# Redesigning a minibinder for a STAS domain protein

The target is a STAS domain-containing protein from Nocardiaceae.

Target sequence: MNNELADPATAAIAKGDVVFIGSSAALEDARTLAGALGHRRADTVDSSIDCAVVDDDVLDGICTATQAALLVQVRALDVPVLTVHDARTRFRIAAGVLSPT

Starting minibinder: SRERIRRAARILRRVWEARLGVDVLEAREDLVELFAEEGVELDDEDFRSARPGPERADPLARLARAARARYSPELRARLRRILLRYLNRPPR

A model of the two together, with the target as the first chain:
Amino acid sequence: MNNELADPATAAIAKGDVVFIGSSAALEDARTLAGALGHRRADTVDSSIDCAVVDDDVLDGICTATQAALLVQVRALDVPVLTVHDARTRFRIAAGVLSPT
Amino acid sequence: SRERIRRAARILRRVWEARLGVDVLEAREDLVELFAEEGVELDDEDFRSARPGPERADPLARLARAARARYSPELRARLRRILLRYLNRPPR
Repeated sequence: MNNELADPATAAIAKGDVVFIGSSAALEDARTLAGALGHRRADTVDSSIDCAVVDDDVLDGICTATQAALLVQVRALDVPVLTVHDARTRFRIAAGVLSPT
Repeated sequence: SRERIRRAARILRRVWEARLGVDVLEAREDLVELFAEEGVELDDEDFRSARPGPERADPLARLARAARARYSPELRARLRRILLRYLNRPPR
């Protein structure tokens, strides 16, 4: 099933991208962290994204029309939608920086 | 106050319906429960959908910002969780 993968970090980079929806500093920090840990960013929503990360402003409805449109597109794809806090933890666990327990 | 919270809930409904593609009526039970915990009983008027005219993007964000200023930090976190739950439900 996944014996073709060299290692988990490489497989994560090769398979799905992460779309970031928001304008806050906390979201930008999460985007930078994800890149440092080997996750690719997506500028658009398509079937290849692995998850979406949204900040509190977007969840509160304080967003641009473009950001709202991305969120609607993500809703249609049945992919995980994560807060910034949960995304940072997920990125570190996937990179082996944090233990899941 | 309860009236302030009800007004903010109606603004949130407009924002969610118009901007984020979430039908507030689908979230009705979660909102009723959440506001009841804050001592506010929502009724049918609070959920009556206003048929939108073309809303400008800046007015919706401004309304959402004003509504958020009326919420406690705890209520804001609960509302975000409700929306996040809808965003993670499988599409039809």

All structures and effects on affinity described here are computed predictions, not laboratory measurements.

## 1. What do Arg68Lys, Arg80Lys, Arg89Asn and Pro90Tyr do to the binder?

In the starting design, our first parent, Arg68 forms salt bridges with target Asp57 and Asp60, and Arg80 with target Asp56 and Asp60. Arg89 makes a backbone hydrogen bond to target Arg75, which Pro90 grazes.

Together the changes are expected to reduce affinity, so the parent stays. Lys68 keeps its salt bridges, but Lys80 loses target Asp60, and neither Asn89 nor Tyr90 holds a contact. Lysine may be less able than arginine's broad, forked tip to span the aspartates from position 80.

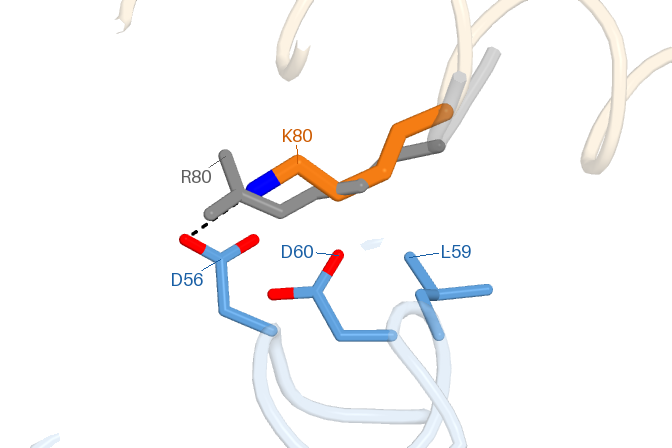
Arg80Lys beside target Asp56, Leu59 and Asp60, with the old side chain gray, the new one orange and the target blue. In every panel, a dashed line is a polar contact in that particular model; the text counts only contacts that most of the models share.

## 2. How do Leu12Gln, Arg19Gln, Gly53Arg and Leu84Val fare?

Binder Arg19 rests against target Cys63 and Ala68, and Leu84 against target Val81 and Thr83. Leu12 and Gly53 have no lasting contacts.

This step is expected to enhance affinity and becomes the parent. Gln12 and Gln19 hydrogen-bond to the target backbone at Asp60 and Gly61, respectively, while Val84 meets target Leu59 and Val81. Glutamine's amide plausibly suits exposed backbone, though no single change can take the credit.

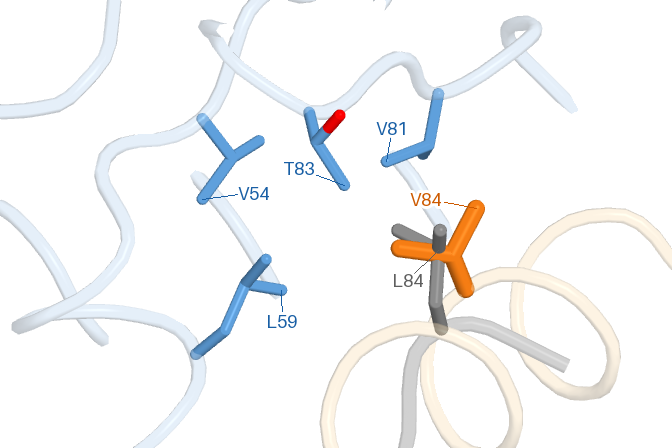
Leu84Val with target Leu59, Val81 and Thr83.

## 3. What comes of Glu17Gln and Tyr86Gln?

Binder Glu17 has no regular partner on the target, and Tyr86 only brushes target Arg75.

Predicted affinity is essentially unchanged, and the parent is kept. Neither glutamine engages the target, suggesting that these side chains matter little to the interface.

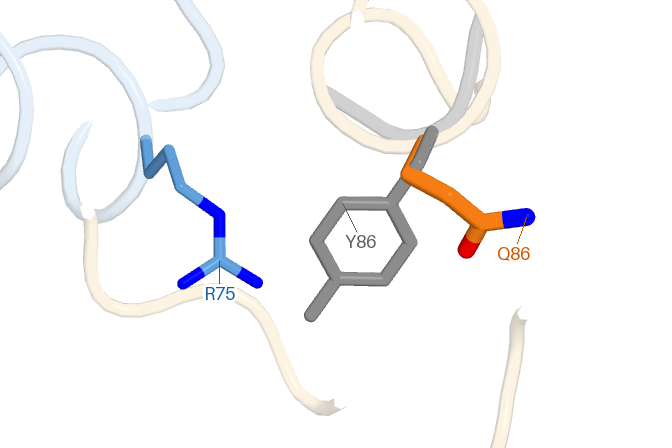
Tyr86Gln near target Arg75.

## 4. Do Pro90Gln and Pro91Asp make a difference?

In the binder's tail, Pro91 lies against target Arg75 and Asp78, which Pro90 just skims.

Affinity is expected to hold steady, so neither change is adopted. Both new residues lack stable contacts, and Arg89 loses its backbone hydrogen bond. The tail's hold on the target appears dispensable.

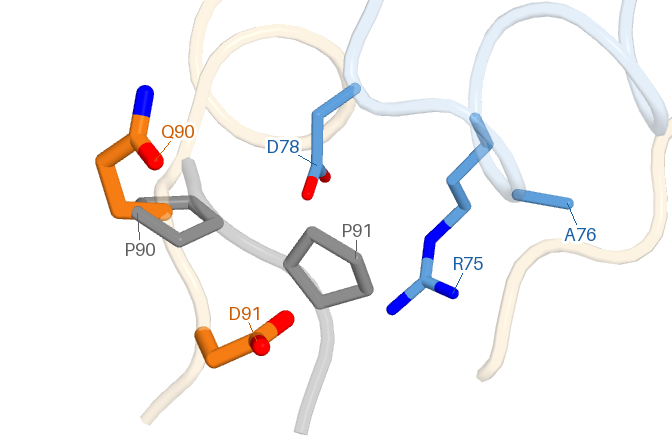
Pro90Gln and Pro91Asp with target Arg75, Ala76 and Asp78.

## 5. What happens with Leu20Phe and Ala61Ser?

Leu20, in the binder's first helix, touches target Ala68 and Leu71. Ala61, in the third, sits at the edge of the target's Gly61–Cys63 loop.

The pair is expected to enhance affinity and is carried forward. Phe20 settles against target Leu59 and Leu71, and Ser61 hydrogen-bonds to the backbone of target Gly61 and Cys63. The larger ring may fill the space between the leucines better, but this step cannot separate its contribution from the hydroxyl's.

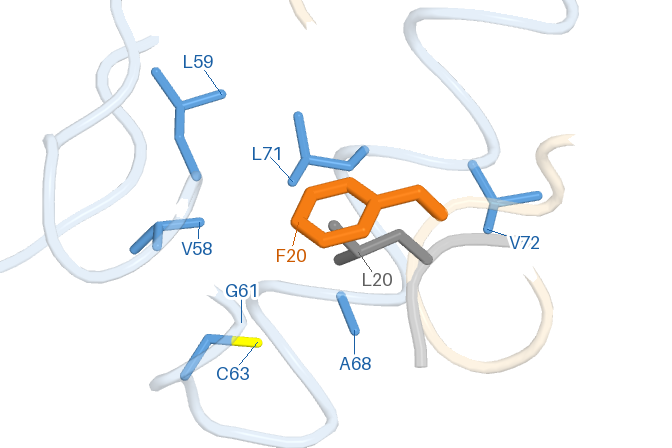
Leu20Phe among target Leu59, Ala68 and Leu71.

## 6. Where do Gly21Glu and Arg65Trp lead?

Binder Gly21, in a loop, lightly touches target Arg75, while Arg65 leans on target Ile62.

These changes are expected to reduce affinity and are dropped. Glu21 reaches target Val72 and Trp65 still meets target Ile62, but Phe20 loses target Leu59. Replacing the flexible glycine may shift the neighboring ring, or losing arginine's charge may be costly near an acidic surface.

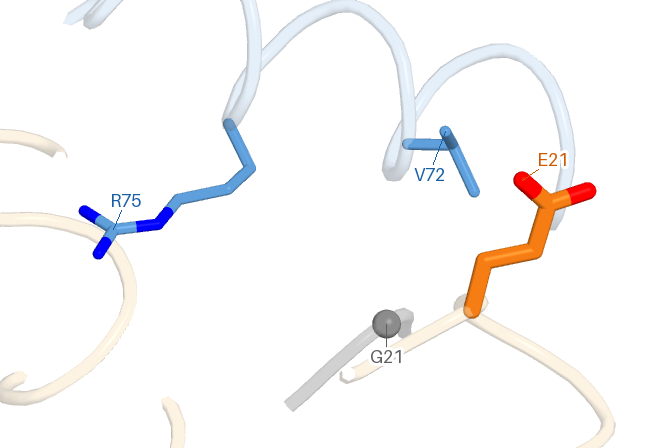
Gly21Glu beside target Val72 and Arg75.

## 7. What about Val22Tyr and Pro91Leu?

Both sit in binder loops, where Val22 has no consistent contact and Pro91 now only grazes target Asp78.

No real shift in affinity is expected, and the parent remains. Tyr22 finds no partner, while Leu91 lies along target Arg75, Ala76 and Asp78. Covering this largely charged patch with a hydrophobic side chain probably offers little.

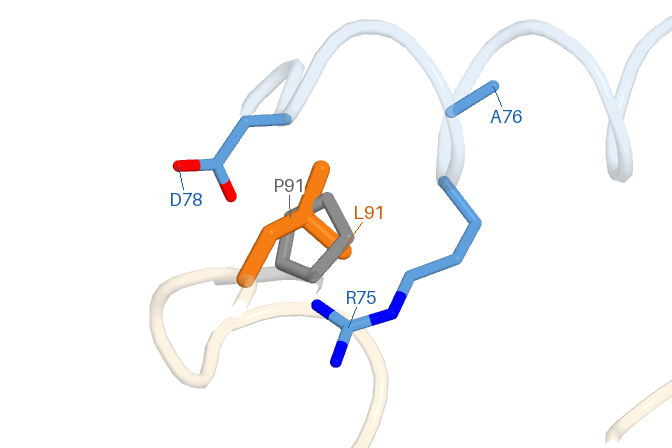
Pro91Leu with target Arg75, Ala76 and Asp78.

## 8. How does the binder take Ser61Arg, Val84Leu, Asn88Arg and Pro91Arg?

Binder Ser61 hydrogen-bonds to the target loop, and Asn88 to the backbone of target Val81. Val84 touches target Leu59 and Val81, and Pro91 skims target Asp78.

Modelled affinity stays about level, so the parent stands. Those hydrogen bonds disappear, but Arg61 rests on target Ile62 and Cys63, Arg88 stays against target Val81, and Leu84 keeps valine's partners. New packing, including Leu87 on target Leu71, may offset the losses.

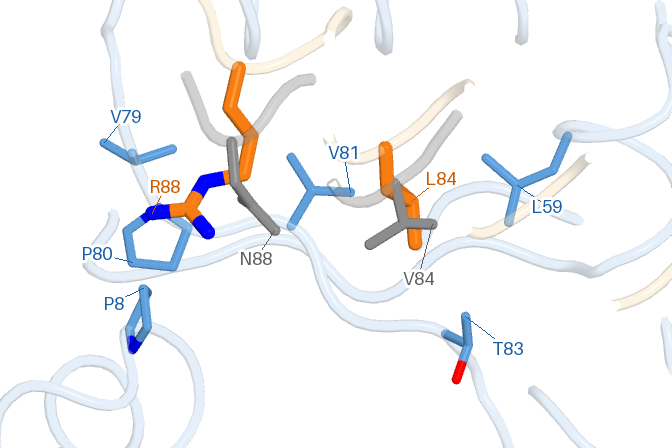
Asn88Arg and Val84Leu near target Leu59, Pro80, Val81 and Thr83.

## 9. What follows from Phe20Leu, Glu26Arg, Arg65Thr and Arg68Lys?

Binder Phe20 spans target Leu59 and Leu71, Arg65 touches target Ile62, and Arg68 pairs with target Asp57 and Asp60. Glu26 has no firm contact.

Reduced affinity is expected, and the set is discarded. Leu20 misses target Leu59, Thr65 hardly reaches target Ile62, and Lys68 gives up target Asp60. Any of these smaller side chains could be responsible.

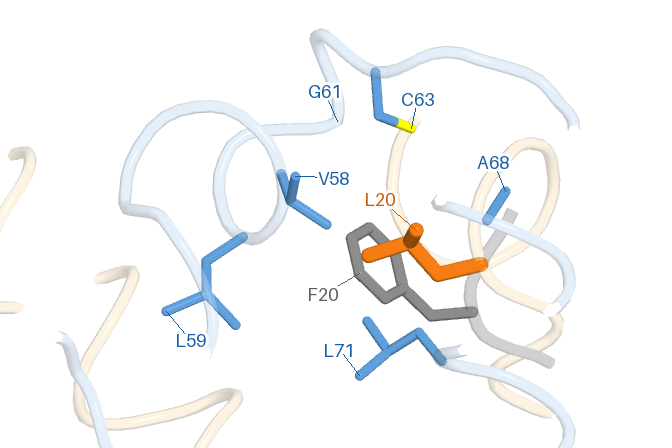
Phe20Leu among target Leu59, Ala68 and Leu71.

## 10. What is the effect of Gly21Arg, Arg65Tyr, Asn88Val and Pro90Arg?

In the parent, Gly21 brushes target Arg75, Arg65 rests on target Ile62, Asn88 bonds to the backbone of target Val81, and Pro90 is unengaged.

The combination is expected to reduce affinity sharply and is rejected. No reliable binding arrangement emerges, so contacts cannot explain the result. Valine's side chain cannot hydrogen-bond as asparagine's does, but that is only one possible cause.

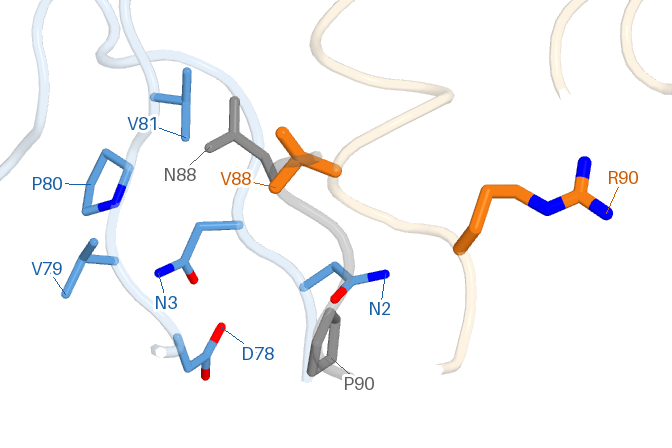
Asn88Val and Pro90Arg with target Asp78, Val79, Pro80 and Val81.

## 11. How do Val15Asn, Ser61Leu, Arg80His and Pro91His play out?

Binder Arg80 bridges target Asp56 and Asp60, and Ser61 bonds to the target loop's backbone. Val15 and Pro91 graze target Gly61 and Asp78, respectively.

The parent stays, because this step is expected to reduce affinity. Asn15 and His80 hydrogen-bond to target Asp60, but position 80 loses its salt bridges, and Leu61 merely rests on target Ile62. Mostly uncharged histidine is probably a poor substitute for arginine here.

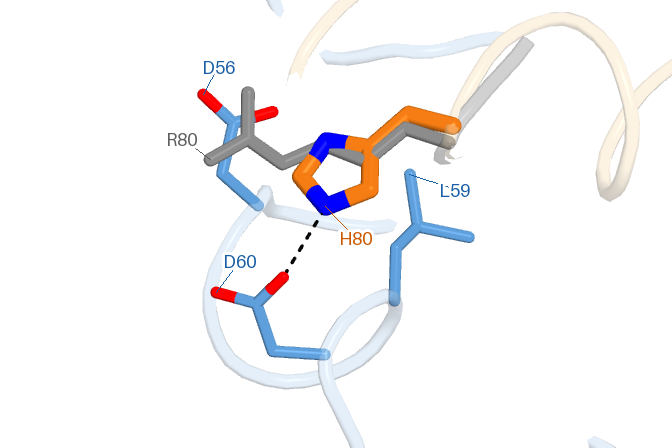
Arg80His beside target Asp56, Leu59 and Asp60.

## 12. What do Phe20Leu, Arg80Lys, Arg81Tyr and Asn88Leu bring?

Binder Phe20 contacts target Leu59 and Leu71, Arg80 pairs with target Asp56 and Asp60, and Asn88 bonds to target Val81. Arg81 has no stable partner.

This variant is expected to reduce affinity and is set aside. Leu20 reaches both target leucines this time, but Lys80 again loses target Asp60, and Leu88 touches target Arg75 and Val81 without a hydrogen bond. The missing polar interactions are plausible causes.

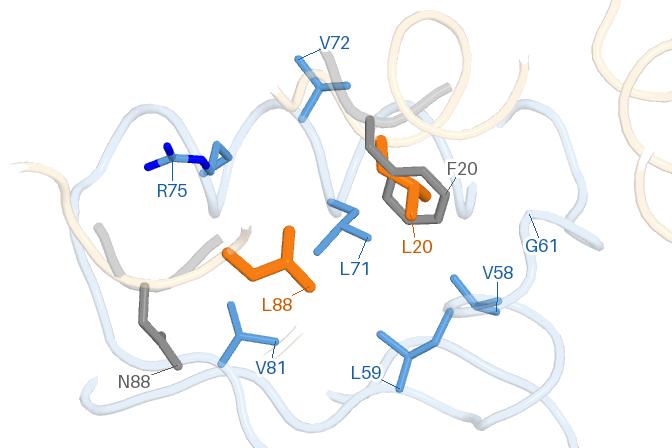
Phe20Leu and Asn88Leu with target Leu59, Leu71, Arg75 and Val81.

## 13. Do Gln19Glu and Ser61Ala alter the picture?

Binder Gln19 now rests against target Gly61, and Ser61 hydrogen-bonds to the backbone of target Gly61 and Cys63.

Expected affinity is much the same, and the parent is retained. Glu19 and Ala61 make only glancing contacts. Since serine's bonds can go without apparent cost, Phe20 may have contributed more in step 5.

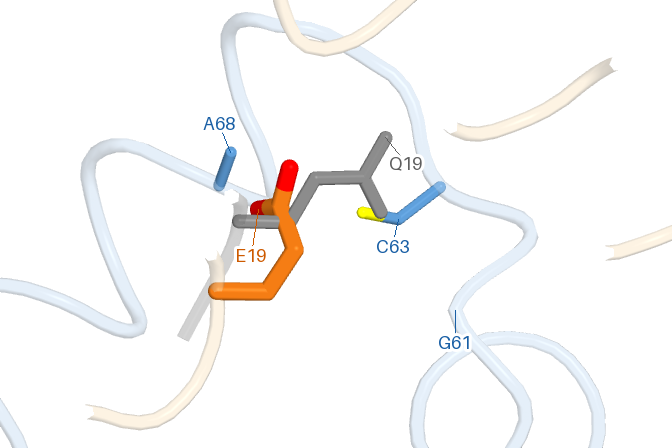
Gln19Glu near target Gly61, Cys63 and Ala68.

## 14. What results from Arg68Met and Tyr86Trp?

Binder Arg68 forms salt bridges with target Asp57 and Asp60 and touches target Ile62. Tyr86 skims target Arg75.

The changes are expected to leave affinity about where it was and are not kept. Met68 lies against target Asp60, and Trp86 stays peripheral. The salt bridges at position 68 therefore seem less important than they look, at least when a long, flexible chain fills the space.

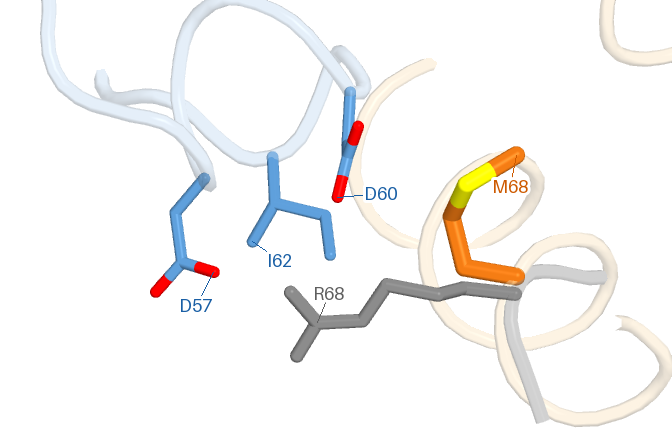
Arg68Met with target Asp57, Asp60 and Ile62.

## 15. How do Ala77Glu and Leu83Ser turn out?

Both lie in the binder's fourth helix, where Leu83 touches target Leu59 and Ala77 has no lasting contact.

Enhanced affinity is expected, making this the new parent. Ser83 keeps the contact with target Leu59 and adds a hydrogen bond to its backbone, while Leu87 gains target Leu71. A small hydroxyl-bearing residue may fit more closely here. Glu77 makes no stable contact, though an indirect contribution is possible.

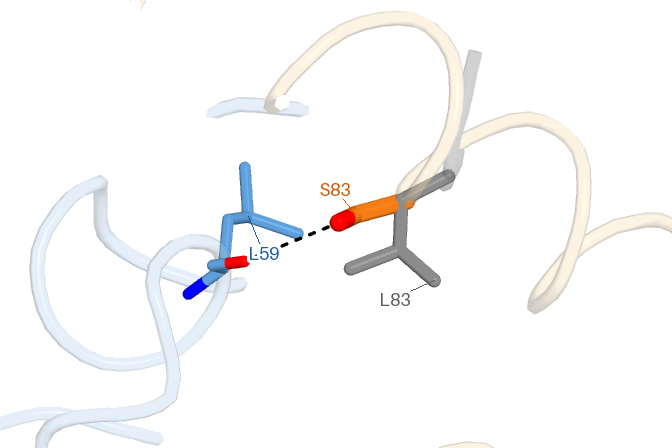
Leu83Ser beside target Leu59.

## 16. What happens under Gln19Met, Arg68Phe, Arg80Tyr and Pro91Ile?

Between them, binder Arg68 and Arg80 pair with target Asp56, Asp57 and Asp60. Gln19 brushes the target around Gly61, and Pro91 touches target Asp78.

This step is expected to reduce affinity greatly, so the parent continues. The variant cannot be placed on the target with confidence. One likely reason is that aromatic rings leave the acidic cluster without its positive partners.

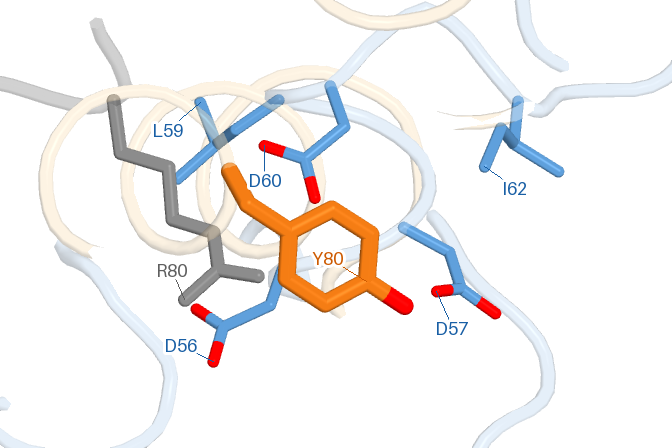
Arg80Tyr, overlaid on the parent's pose, with target Asp56, Asp57, Leu59 and Asp60.

## 17. Where do Arg68His and Asn88Met take the design?

Binder Arg68 pairs with target Asp57 and Asp60, while Asn88 hydrogen-bonds to the target strand at Val81.

A large reduction in affinity is expected, and neither change survives. His68 bonds to the backbone of target Asp60, and Met88 touches target Pro80 and Val81 without a hydrogen bond. Each position has tolerated a replacement before, so the cause may be a nonpolar residue at 88 or the disturbance of both sites together.

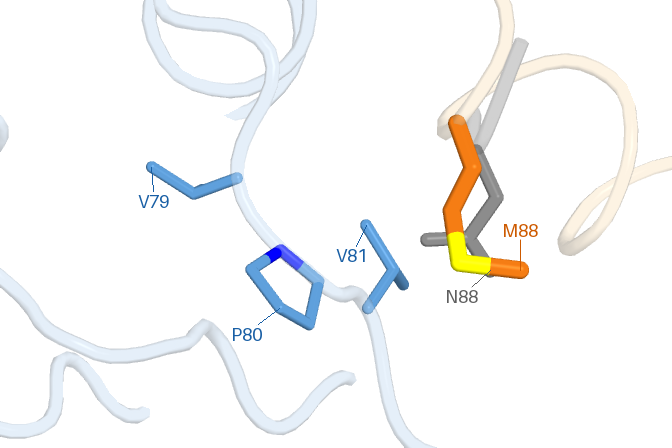
Asn88Met with target Val79, Pro80 and Val81.

## 18. What do Glu74Asp and Ser83Val change?

Binder Ser83 touches target Leu59 and bonds to its backbone, whereas Glu74 has no regular contact.

The pair is expected to reduce affinity and is left behind. Asp74 remains unengaged, Val83 scarcely reaches target Leu59, and Leu87 loses target Leu71. This mirrors step 15 and supports the idea that serine suits position 83 better than a hydrophobic residue.

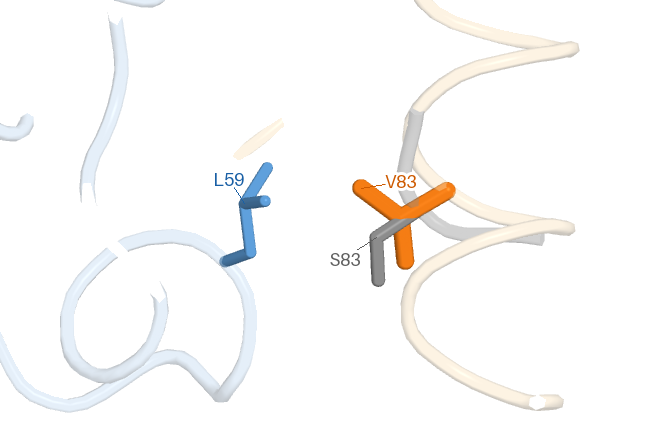
Ser83Val beside target Leu59.

## 19. How does the design respond to Ala57Trp and Ala64Leu?

In the binder's third helix, Ala57 sits against target Ala65, and Ala64 against target Gly61.

These changes are expected to reduce affinity substantially, and the parent is kept. Trp57 spreads over target Cys63, Ala65 and Ala68, and Leu64 meets target Gly61 and Ile62. The added contacts do not explain the loss, though bulk may keep the helix from seating closely.

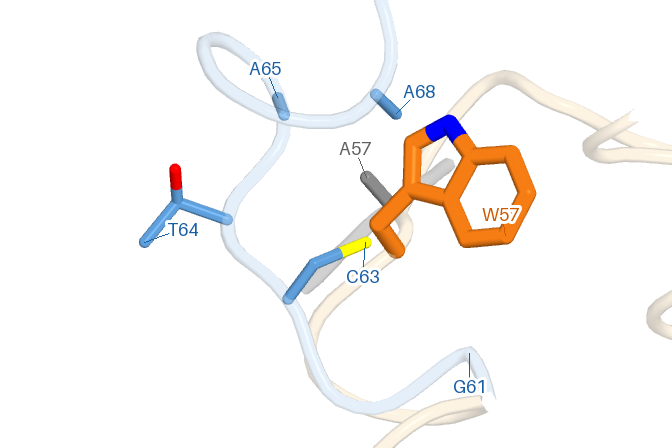
Ala57Trp among target Cys63, Ala65 and Ala68.

## What does this target want from a binder?

The best design comes from step 15 and is expected to enhance affinity greatly over the start. It carries Leu12Gln, Arg19Gln, Leu20Phe, Gly53Arg, Ala61Ser, Ala77Glu, Leu83Ser and Leu84Val.

Final sequence: SRERIRRAARIQRRVWEAQFGVDVLEAREDLVELFAEEGVELDDEDFRSARPRPERADPLSRLARAARARYSPELRERLRRISVRYLNRPPR

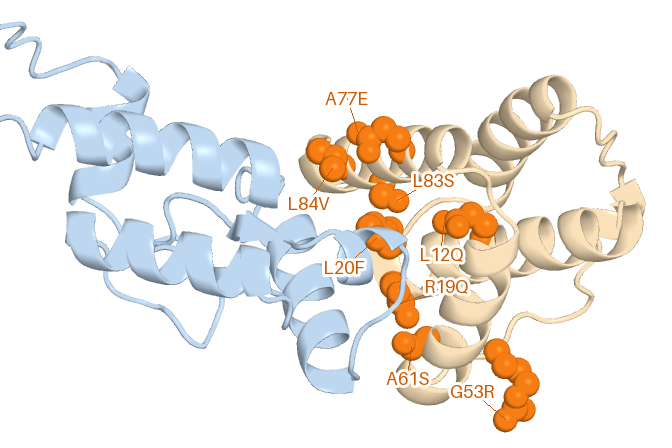
The final complex, with the target pale blue, the binder pale orange and side chains that differ from the start as orange spheres.

Because changes always came in groups, each position's role is an inference. The predictions favor arginine at binder position 80, spanning target Asp56 and Asp60. Arg68 serves the same acidic cluster, although methionine is tolerated there. For the hydrophobic surface of target Leu59, Leu71 and Val81, they favor Phe20, Leu87 and valine or leucine at 84.

They also favor polar side chains facing exposed backbone: Ser83 at target Leu59 and Asn88 at target Val81, with arginine tolerated at 88. Along the target's Gly61–Ala65 stretch, they favor small residues at 57 and 64 and arginine at 65, while position 61 accepts serine, alanine or arginine. Reworking position 86 or the tail brings no predicted gain.

The changes to avoid, judging by the variants with lower predicted affinity, are replacing Arg80, Arg65 or Gly21, shrinking Phe20, putting hydrophobic residues at 83 or 88, and adding bulk at 57 and 64 together.